Fitting an antibody Fv to a DUF4440 protein

Our starting design is an antibody Fv that lays its third heavy-chain loop, CDR-H3, across a DUF4440 domain-containing protein from the Bacteroidota/Chlorobiota group. Every structure and binding effect here is computed, and none is measured.

The target: MIEEQLKKQFQQIENNFNIAVISNKVDEIKKCITSDWVLVDSQGGIIPQEGFFKVLEQGSLTHSTMTKEILRVKVYGDIALVTGRGQNTGTWQGQPLEADEWITDVYKKENDQWLCVLTHLTPVKK

The starting design: VH: QVQLKQSGAELMKPGASVKISCKATGYTLNAAVIEWVKQRPGHGLEWIGEIFLKNQKANYNEKFKGKATLTADTSSNTAYMQLSSLTSEDSAVYYCARPIPPKYRFYIWQFFAFWGQGTSVTVSS VL: DIQLTQSPASLSASVGETVTITCRASGNTYSRIAWYQQKQGKSPQLLVYNDYKLADGVPSRFSGSGSGTQYSLKINSLQPEDFGNYYCQHSNFDSTTFGGGTKLELK

The predicted pose of the binder on its target:
Amino acid sequence: MIEEQLKKQFQQIENNFNIAVISNKVDEIKKCITSDWVLVDSQGGIIPQEGFFKVLEQGSLTHSTMTKEILRVKVYGDIALVTGRGQNTGTWQGQPLEADEWITDVYKKENDQWLCVLTHLTPVKK
Amino acid sequence: QVQLKQSGAELMKPGASVKISCKATGYTLNAAVIEWVKQRPGHGLEWIGEIFLKNQKANYNEKFKGKATLTADTSSNTAYMQLSSLTSEDSAVYYCARPIPPKYRFYIWQFFAFWGQGTSVTVSS
Amino acid sequence: DIQLTQSPASLSASVGETVTITCRASGNTYSRIAWYQQKQGKSPQLLVYNDYKLADGVPSRFSGSGSGTQYSLKINSLQPEDFGNYYCQHSNFDSTTFGGGTKLELK
């Protein structure tokens, strides 16, 4: 029961984060993350938010669809580990870009708001 | 296949301006990035800046602000660099280049996979 | 800005030898290194990017390595076509710097 309530809560938080990302607007994304948020993936390693924002602002990267299905939520005080599987589509420099990934988002509760501090991506292998 | 074709050599007088073109052929540019590099004999390679065709924004090496102006015309798949107030120090070969496109994720780093043939600019005294 | 110190500036070697060119960056936070070859009168060609990944069509005798602020390009069993100039490149999310270059000459 508490786990089901946590999954529903974080699904809404993740949906709002996804909406911010597909807006391609840096100011919307910043509302969902901490000032030290980083993205980690298999190709780029640790990608600082400033580098992510640069490619969005310049129009090199766009996202058009993004979904996450939450599979596991664990809360440790003011820290939450939110793991699931997600897909997204978009463009890189005008070419189609698609991803299917295992995703862990780490959230920290600040002033009664959960903000993402880390997104870690692992490509789903065929 | 991607090819970058640059305009021909330029012989210029001090104080003049010159505009160099870089046209993509064999591939249609949509939201591409074009990089510009200077090479003087014996001085290696210097990054000038880059232009993002989708939003027409340029990002410059601080050393070239006020010297170089980057523009693009997406309808002709052509990027341009204008050099102003030419001096002998502007005599160089100028290259345009494109970074590697990722297949899975994006890159925030610029690695120059495709290069134009270079444009020689000579500023006479 | 990140400063790159590339060494040696000049290197003489024979066909079949193994050589190493080094590149030292003044910092490395969220940065990556690439290596380029440039033959006389030609455009530079990408050899290695993302610190260690070979560009398409580059022979496996070329390899990149390094971590922190110290990076190397190794060329095993030099071939006649390998003589020319080599440049390292440091890239971060908003700027790019090239090393001073290394001229690799036939001994």

Numbering runs sequentially along each chain; binder residues are labelled VH or VL, and all others are the target's. VH Phe106 nestles among Leu39, Ile47, Phe52, Val55, Leu61 and Trp92. Nearby, VH Arg105 forms salt bridges with Asp41 and Glu101, while VH Glu50 pairs with Lys54 on a helix.

Variant 1. VH Arg105Tyr, VH Trp109Gln and VL Tyr30Phe bring a large predicted loss. Previously, VH Arg105 held its acidic partners, VH Trp109 lay on Gly44, and VL Tyr30 covered Ile46 and Pro48. Now no reliable pose emerges, so we cannot trace the damage to any one change.

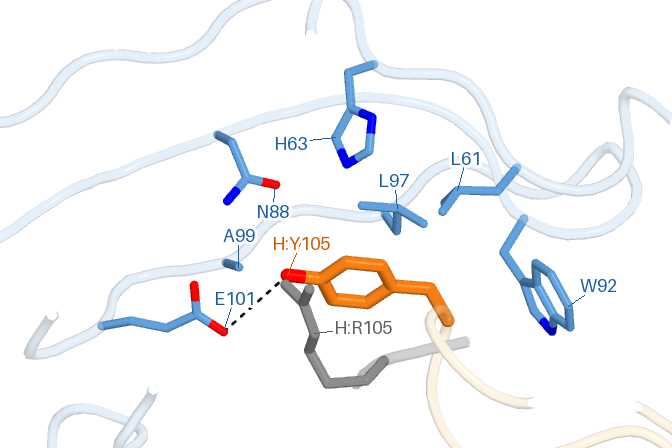
VH Arg105Tyr near target Asn88, Trp92 and Glu101, with the old side chain gray, the new one orange and target residues blue. Here and below, any dashes link polar atoms that lie close in one sampled model; some don't hold up in repeat predictions, and the text doesn't count them.

Variant 2. With VH Phe106Tyr, VH Tyr107Ser and VL Arg32Lys, the ranking is essentially unchanged. VH Tyr106 keeps much of the hydrophobic patch, giving up Val55 and Trp92 but reaching Asp41. VH Ser107 leaves Gln43, and VL Lys32 drops the arginine's hydrogen bond to the Gly44 backbone. These contacts may be dispensable, or offset by new packing nearby.

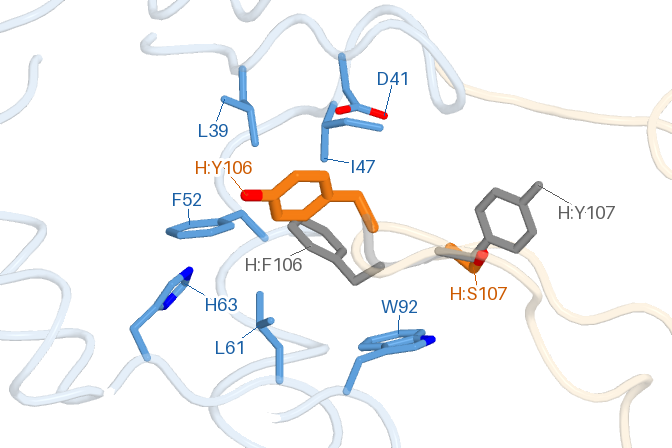
VH Phe106Tyr and VH Tyr107Ser with target Leu39, Asp41, Ile47, Phe52, Leu61 and Trp92.

Variant 3. VH Arg105Phe and VH Tyr107Gln rank level with the running best, still the starting design. The salt bridges vanish, and VH Phe105 rests on Gln43, which position 107 vacates. Apparently the interface can do without that positive charge.

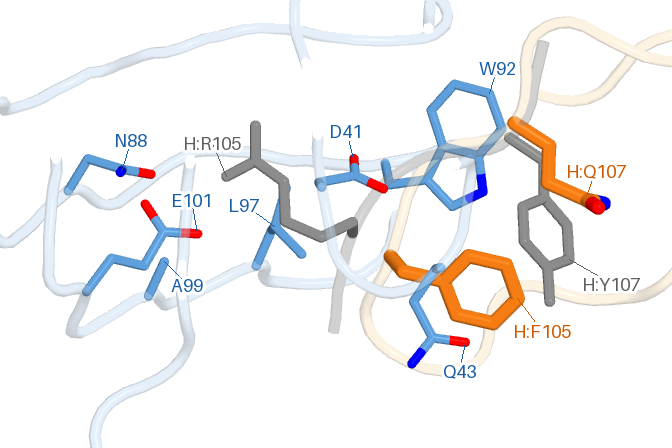
VH Arg105Phe and VH Tyr107Gln with target Asp41, Gln43, Trp92 and Glu101.

Variant 4. VH Pro102Val, VH Tyr107His and VL Asp94Asn make little predicted difference. VH Val102 only grazes Trp92, where the proline packed, and VH His107 cedes Gln43 to VH Arg105. VL position 94, charged or neutral, merely brushes Lys54.

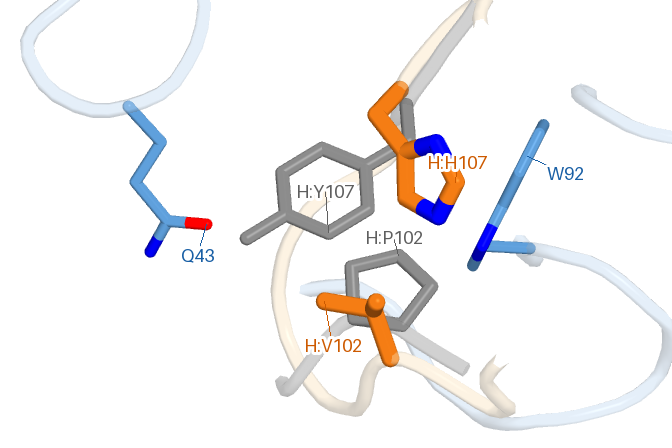
VH Tyr107His and VH Pro102Val with target Gln43 and Trp92.

Variant 5. VH Phe52Tyr, VH Tyr104Lys and VH Ile108Gly rank worse. VH Tyr52 adds a hydrogen bond to Gln58, but VH Lys104 trades the tyrosine's broad packing for a backbone hydrogen bond to Trp92. Glycine at VH 108 abandons Ile47, Pro48 and Gly51, and VH Phe106 slips off Leu39 and Ile47. Lost hydrophobic packing plausibly outweighs the polar additions.

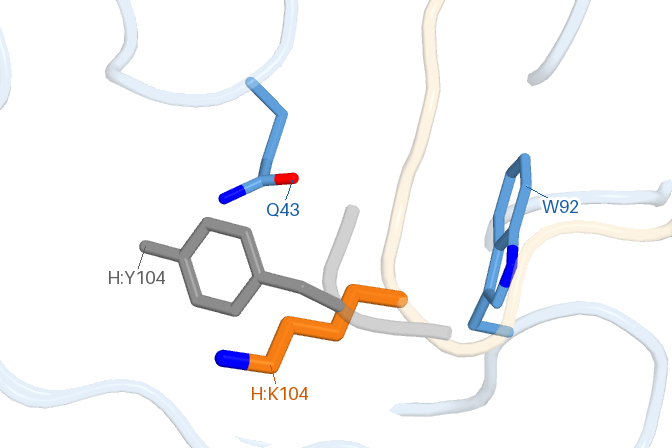
VH Tyr104Lys with target Gln43 and Trp92, the old binder overlaid on the new pose.

Variant 6. VH Pro102Ile, VH Tyr104Phe and VH Phe106Gly are predicted to bind more weakly. VH Ile102 hydrogen-bonds to Trp92 through its backbone, and VH Phe104 lies on Asp41 and Gln43 without the tyrosine's bond to Glu101. Glycine at VH 106 leaves the hydrophobic patch nearly bare, a likely cost, though not one tested alone.

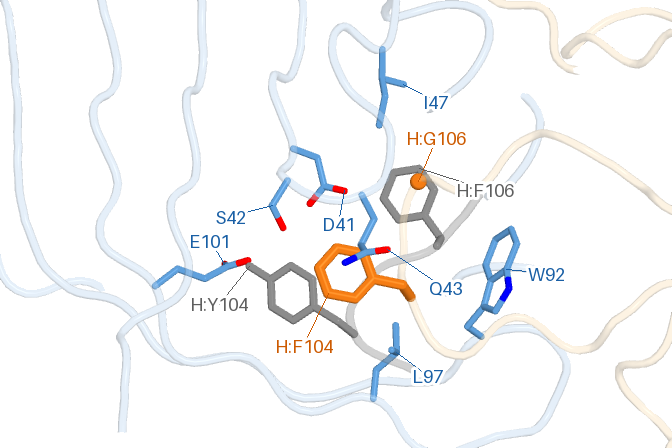
VH Tyr104Phe and VH Phe106Gly with target Asp41, Gln43, Ile47, Trp92 and Glu101.

Variant 7. VH Pro99Phe and VL Asn50Trp leave the ranking about where it was. Both original residues hardly met the target. Now VH Phe99 reaches Trp92 and Gln93, while VL Trp50 covers Gln43 through Gly45 and hydrogen-bonds to the Gln43 backbone. VH Tyr104, however, lets go of Ala99 and Glu101. Added contact need not improve a prediction.

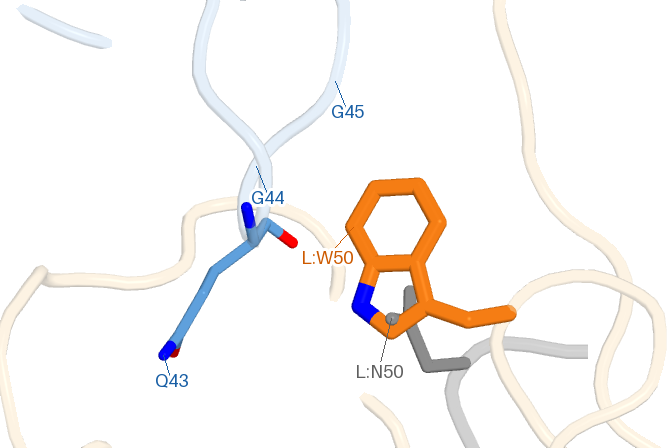
VL Asn50Trp with target Gln43, Gly44 and Gly45.

Variant 8. VH Pro101Asp, VH Tyr104Val and VH Arg105Leu give a predicted loss. VH Asp101 skims Gln93 where proline skimmed Trp92, VH Val104 retains only Gln43, and VH Leu105 exchanges salt bridges for Leu97. VH Phe106 also loses Trp92, and VH Ile108 loses Pro48, suggesting that the whole loop sits less snugly.

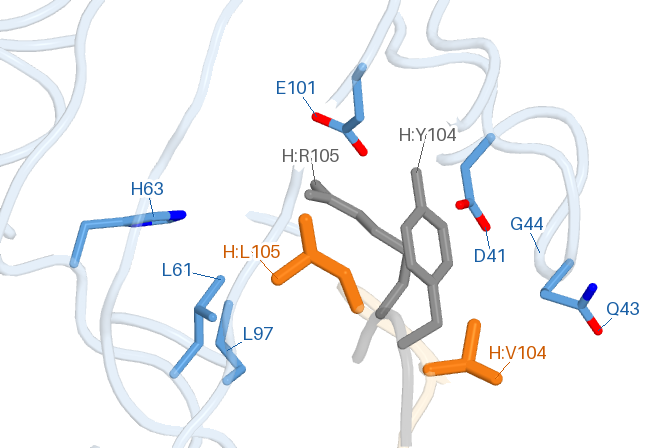
VH Arg105Leu and VH Tyr104Val with target Asp41, Gln43, Leu97 and Glu101.

Variant 9. VH Pro101Ile ranks better and becomes the running best. The proline scarcely reached Trp92, and the isoleucine has no stable contact here. Its neighbours shift instead: VH Pro102 and VH Tyr104 make backbone hydrogen bonds to Trp92, and VH Arg105 packs against it, while VH Tyr104 releases Ala99 and Glu101. Removing proline's ring may free the loop to settle around Trp92.

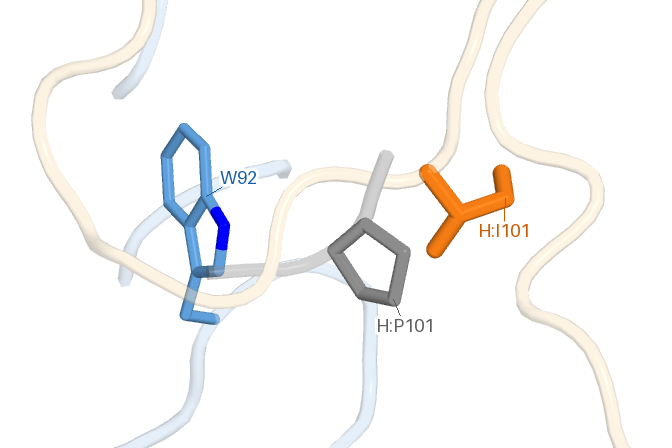
VH Pro101Ile with target Trp92.

Variant 10. VH Ala32Pro and VL Phe93Tyr yield a predicted gain, and both are carried forward. VH Pro32 grazes Gln93 just as alanine did. VL Tyr93 keeps the phenylalanine's packing on Pro48, Glu50 and Gly51, and its backbone hydrogen bond to Lys54. The contacts do not explain the gain.

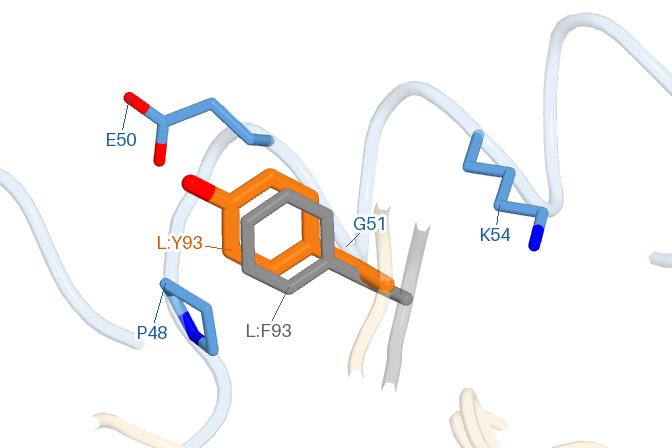
VL Phe93Tyr with target Pro48, Glu50, Gly51 and Lys54.

Variant 11. VH Ala31Ser has no clear effect on the ranking and is not kept. Neither residue makes lasting contact with the target, so the added hydroxyl seems to have nothing to engage.

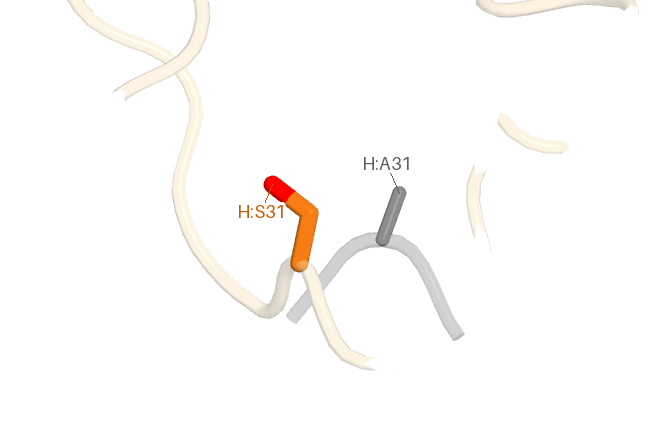
VH Ala31Ser, with no target residue near enough to draw.

Variant 12. With VH Arg105His, VH Tyr107Ser and VL Arg32Lys, the design is predicted to bind more tightly, and all three join the running best. VH Arg105 had been engaging Asn88, Trp92, Leu97 and Glu101. The compact histidine instead hydrogen-bonds to Asp41 and Ser42, lies on Gln43 and bonds to Trp92 through its backbone. VH Ser107 relinquishes Trp92, while VH Phe106 picks up Trp92 and Val55. VL Lys32 loses the bond to Gly44. Histidine's fit to this polar turn is a tempting explanation, but no variant isolates it.

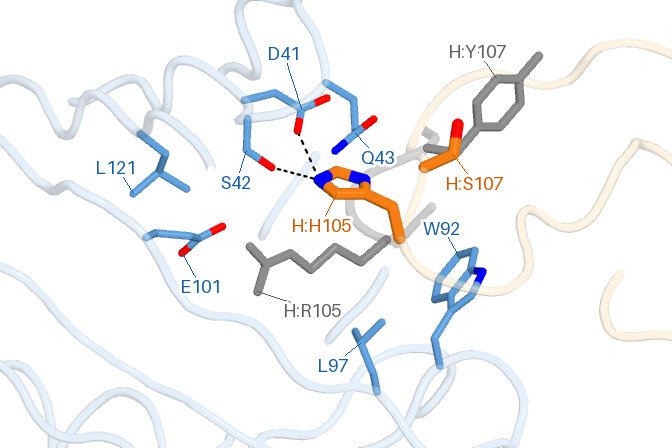
VH Arg105His and VH Tyr107Ser with target Asp41, Ser42, Gln43, Trp92 and Glu101.

Variant 13. VL Lys53Asp ranks about the same, so the lysine stays. Neither charge finds a steady partner on the target. VH His105 loses its bond to Ser42 at no evident cost.

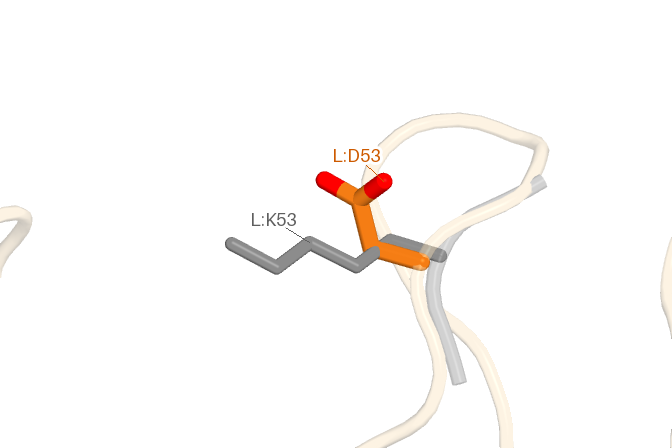
VL Lys53Asp, with no target residue within drawing distance.

Variant 14. VH Ile108Phe ranks far worse and is discarded. The ring keeps Ile47 and Gly51 and adds Pro48, but VH His105 loses both Asp41 and Ser42, and VH Phe52 comes off Lys54. The extra bulk probably displaces the loop.

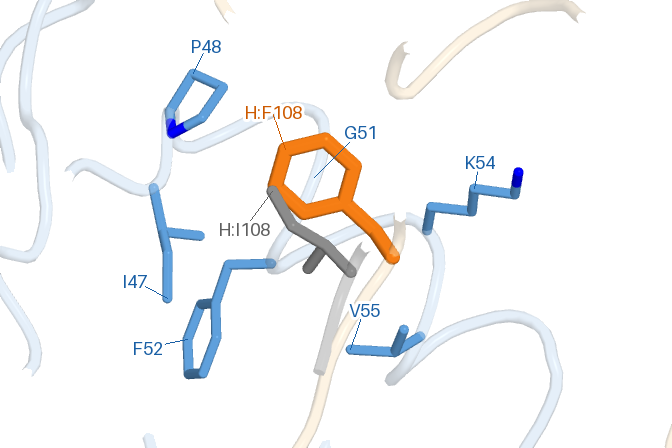
VH Ile108Phe with target Ile47, Pro48, Gly51, Phe52, Lys54 and Val55.

The best design overall is variant 12, which ranks far better than the start and has a confidently predicted interface. It carries VH Ala32Pro, Pro101Ile, Arg105His and Tyr107Ser, with VL Arg32Lys and Phe93Tyr.

Its sequence: VH: QVQLKQSGAELMKPGASVKISCKATGYTLNAPVIEWVKQRPGHGLEWIGEIFLKNQKANYNEKFKGKATLTADTSSNTAYMQLSSLTSEDSAVYYCARPIIPKYHFSIWQFFAFWGQGTSVTVSS VL: DIQLTQSPASLSASVGETVTITCRASGNTYSKIAWYQQKQGKSPQLLVYNDYKLADGVPSRFSGSGSGTQYSLKINSLQPEDFGNYYCQHSNYDSTTFGGGTKLELK

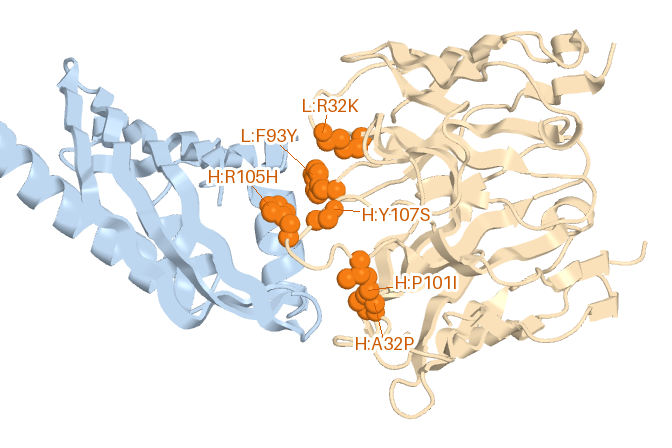
The final complex, with the target pale blue, the binder pale orange and side chains that differ from the start as orange spheres.

So what does this target want? The predictions favor an aromatic ring at VH 106, set among Ile47, Phe52, Val55, Leu61 and Trp92, and a medium-sized aliphatic side chain at VH 108, against Ile47 and Gly51. They favor isoleucine over proline at VH 101, with the loop backbone bonding to Trp92. Histidine at VH 105 suits Asp41 and Ser42, at least alongside its companion changes, while VH 107 can be small.

Around that core, the best design keeps acidic VH Glu50 opposite Lys54, and aromatics at VH 52, VH 109, VL 30 and VL 93 along the helix and adjoining strand. The predictions argue most clearly against phenylalanine at VH 108. Glycine at VH 106 or 108 and replacements for VH Tyr104 also warrant caution, though they appear only in combined changes that rank worse.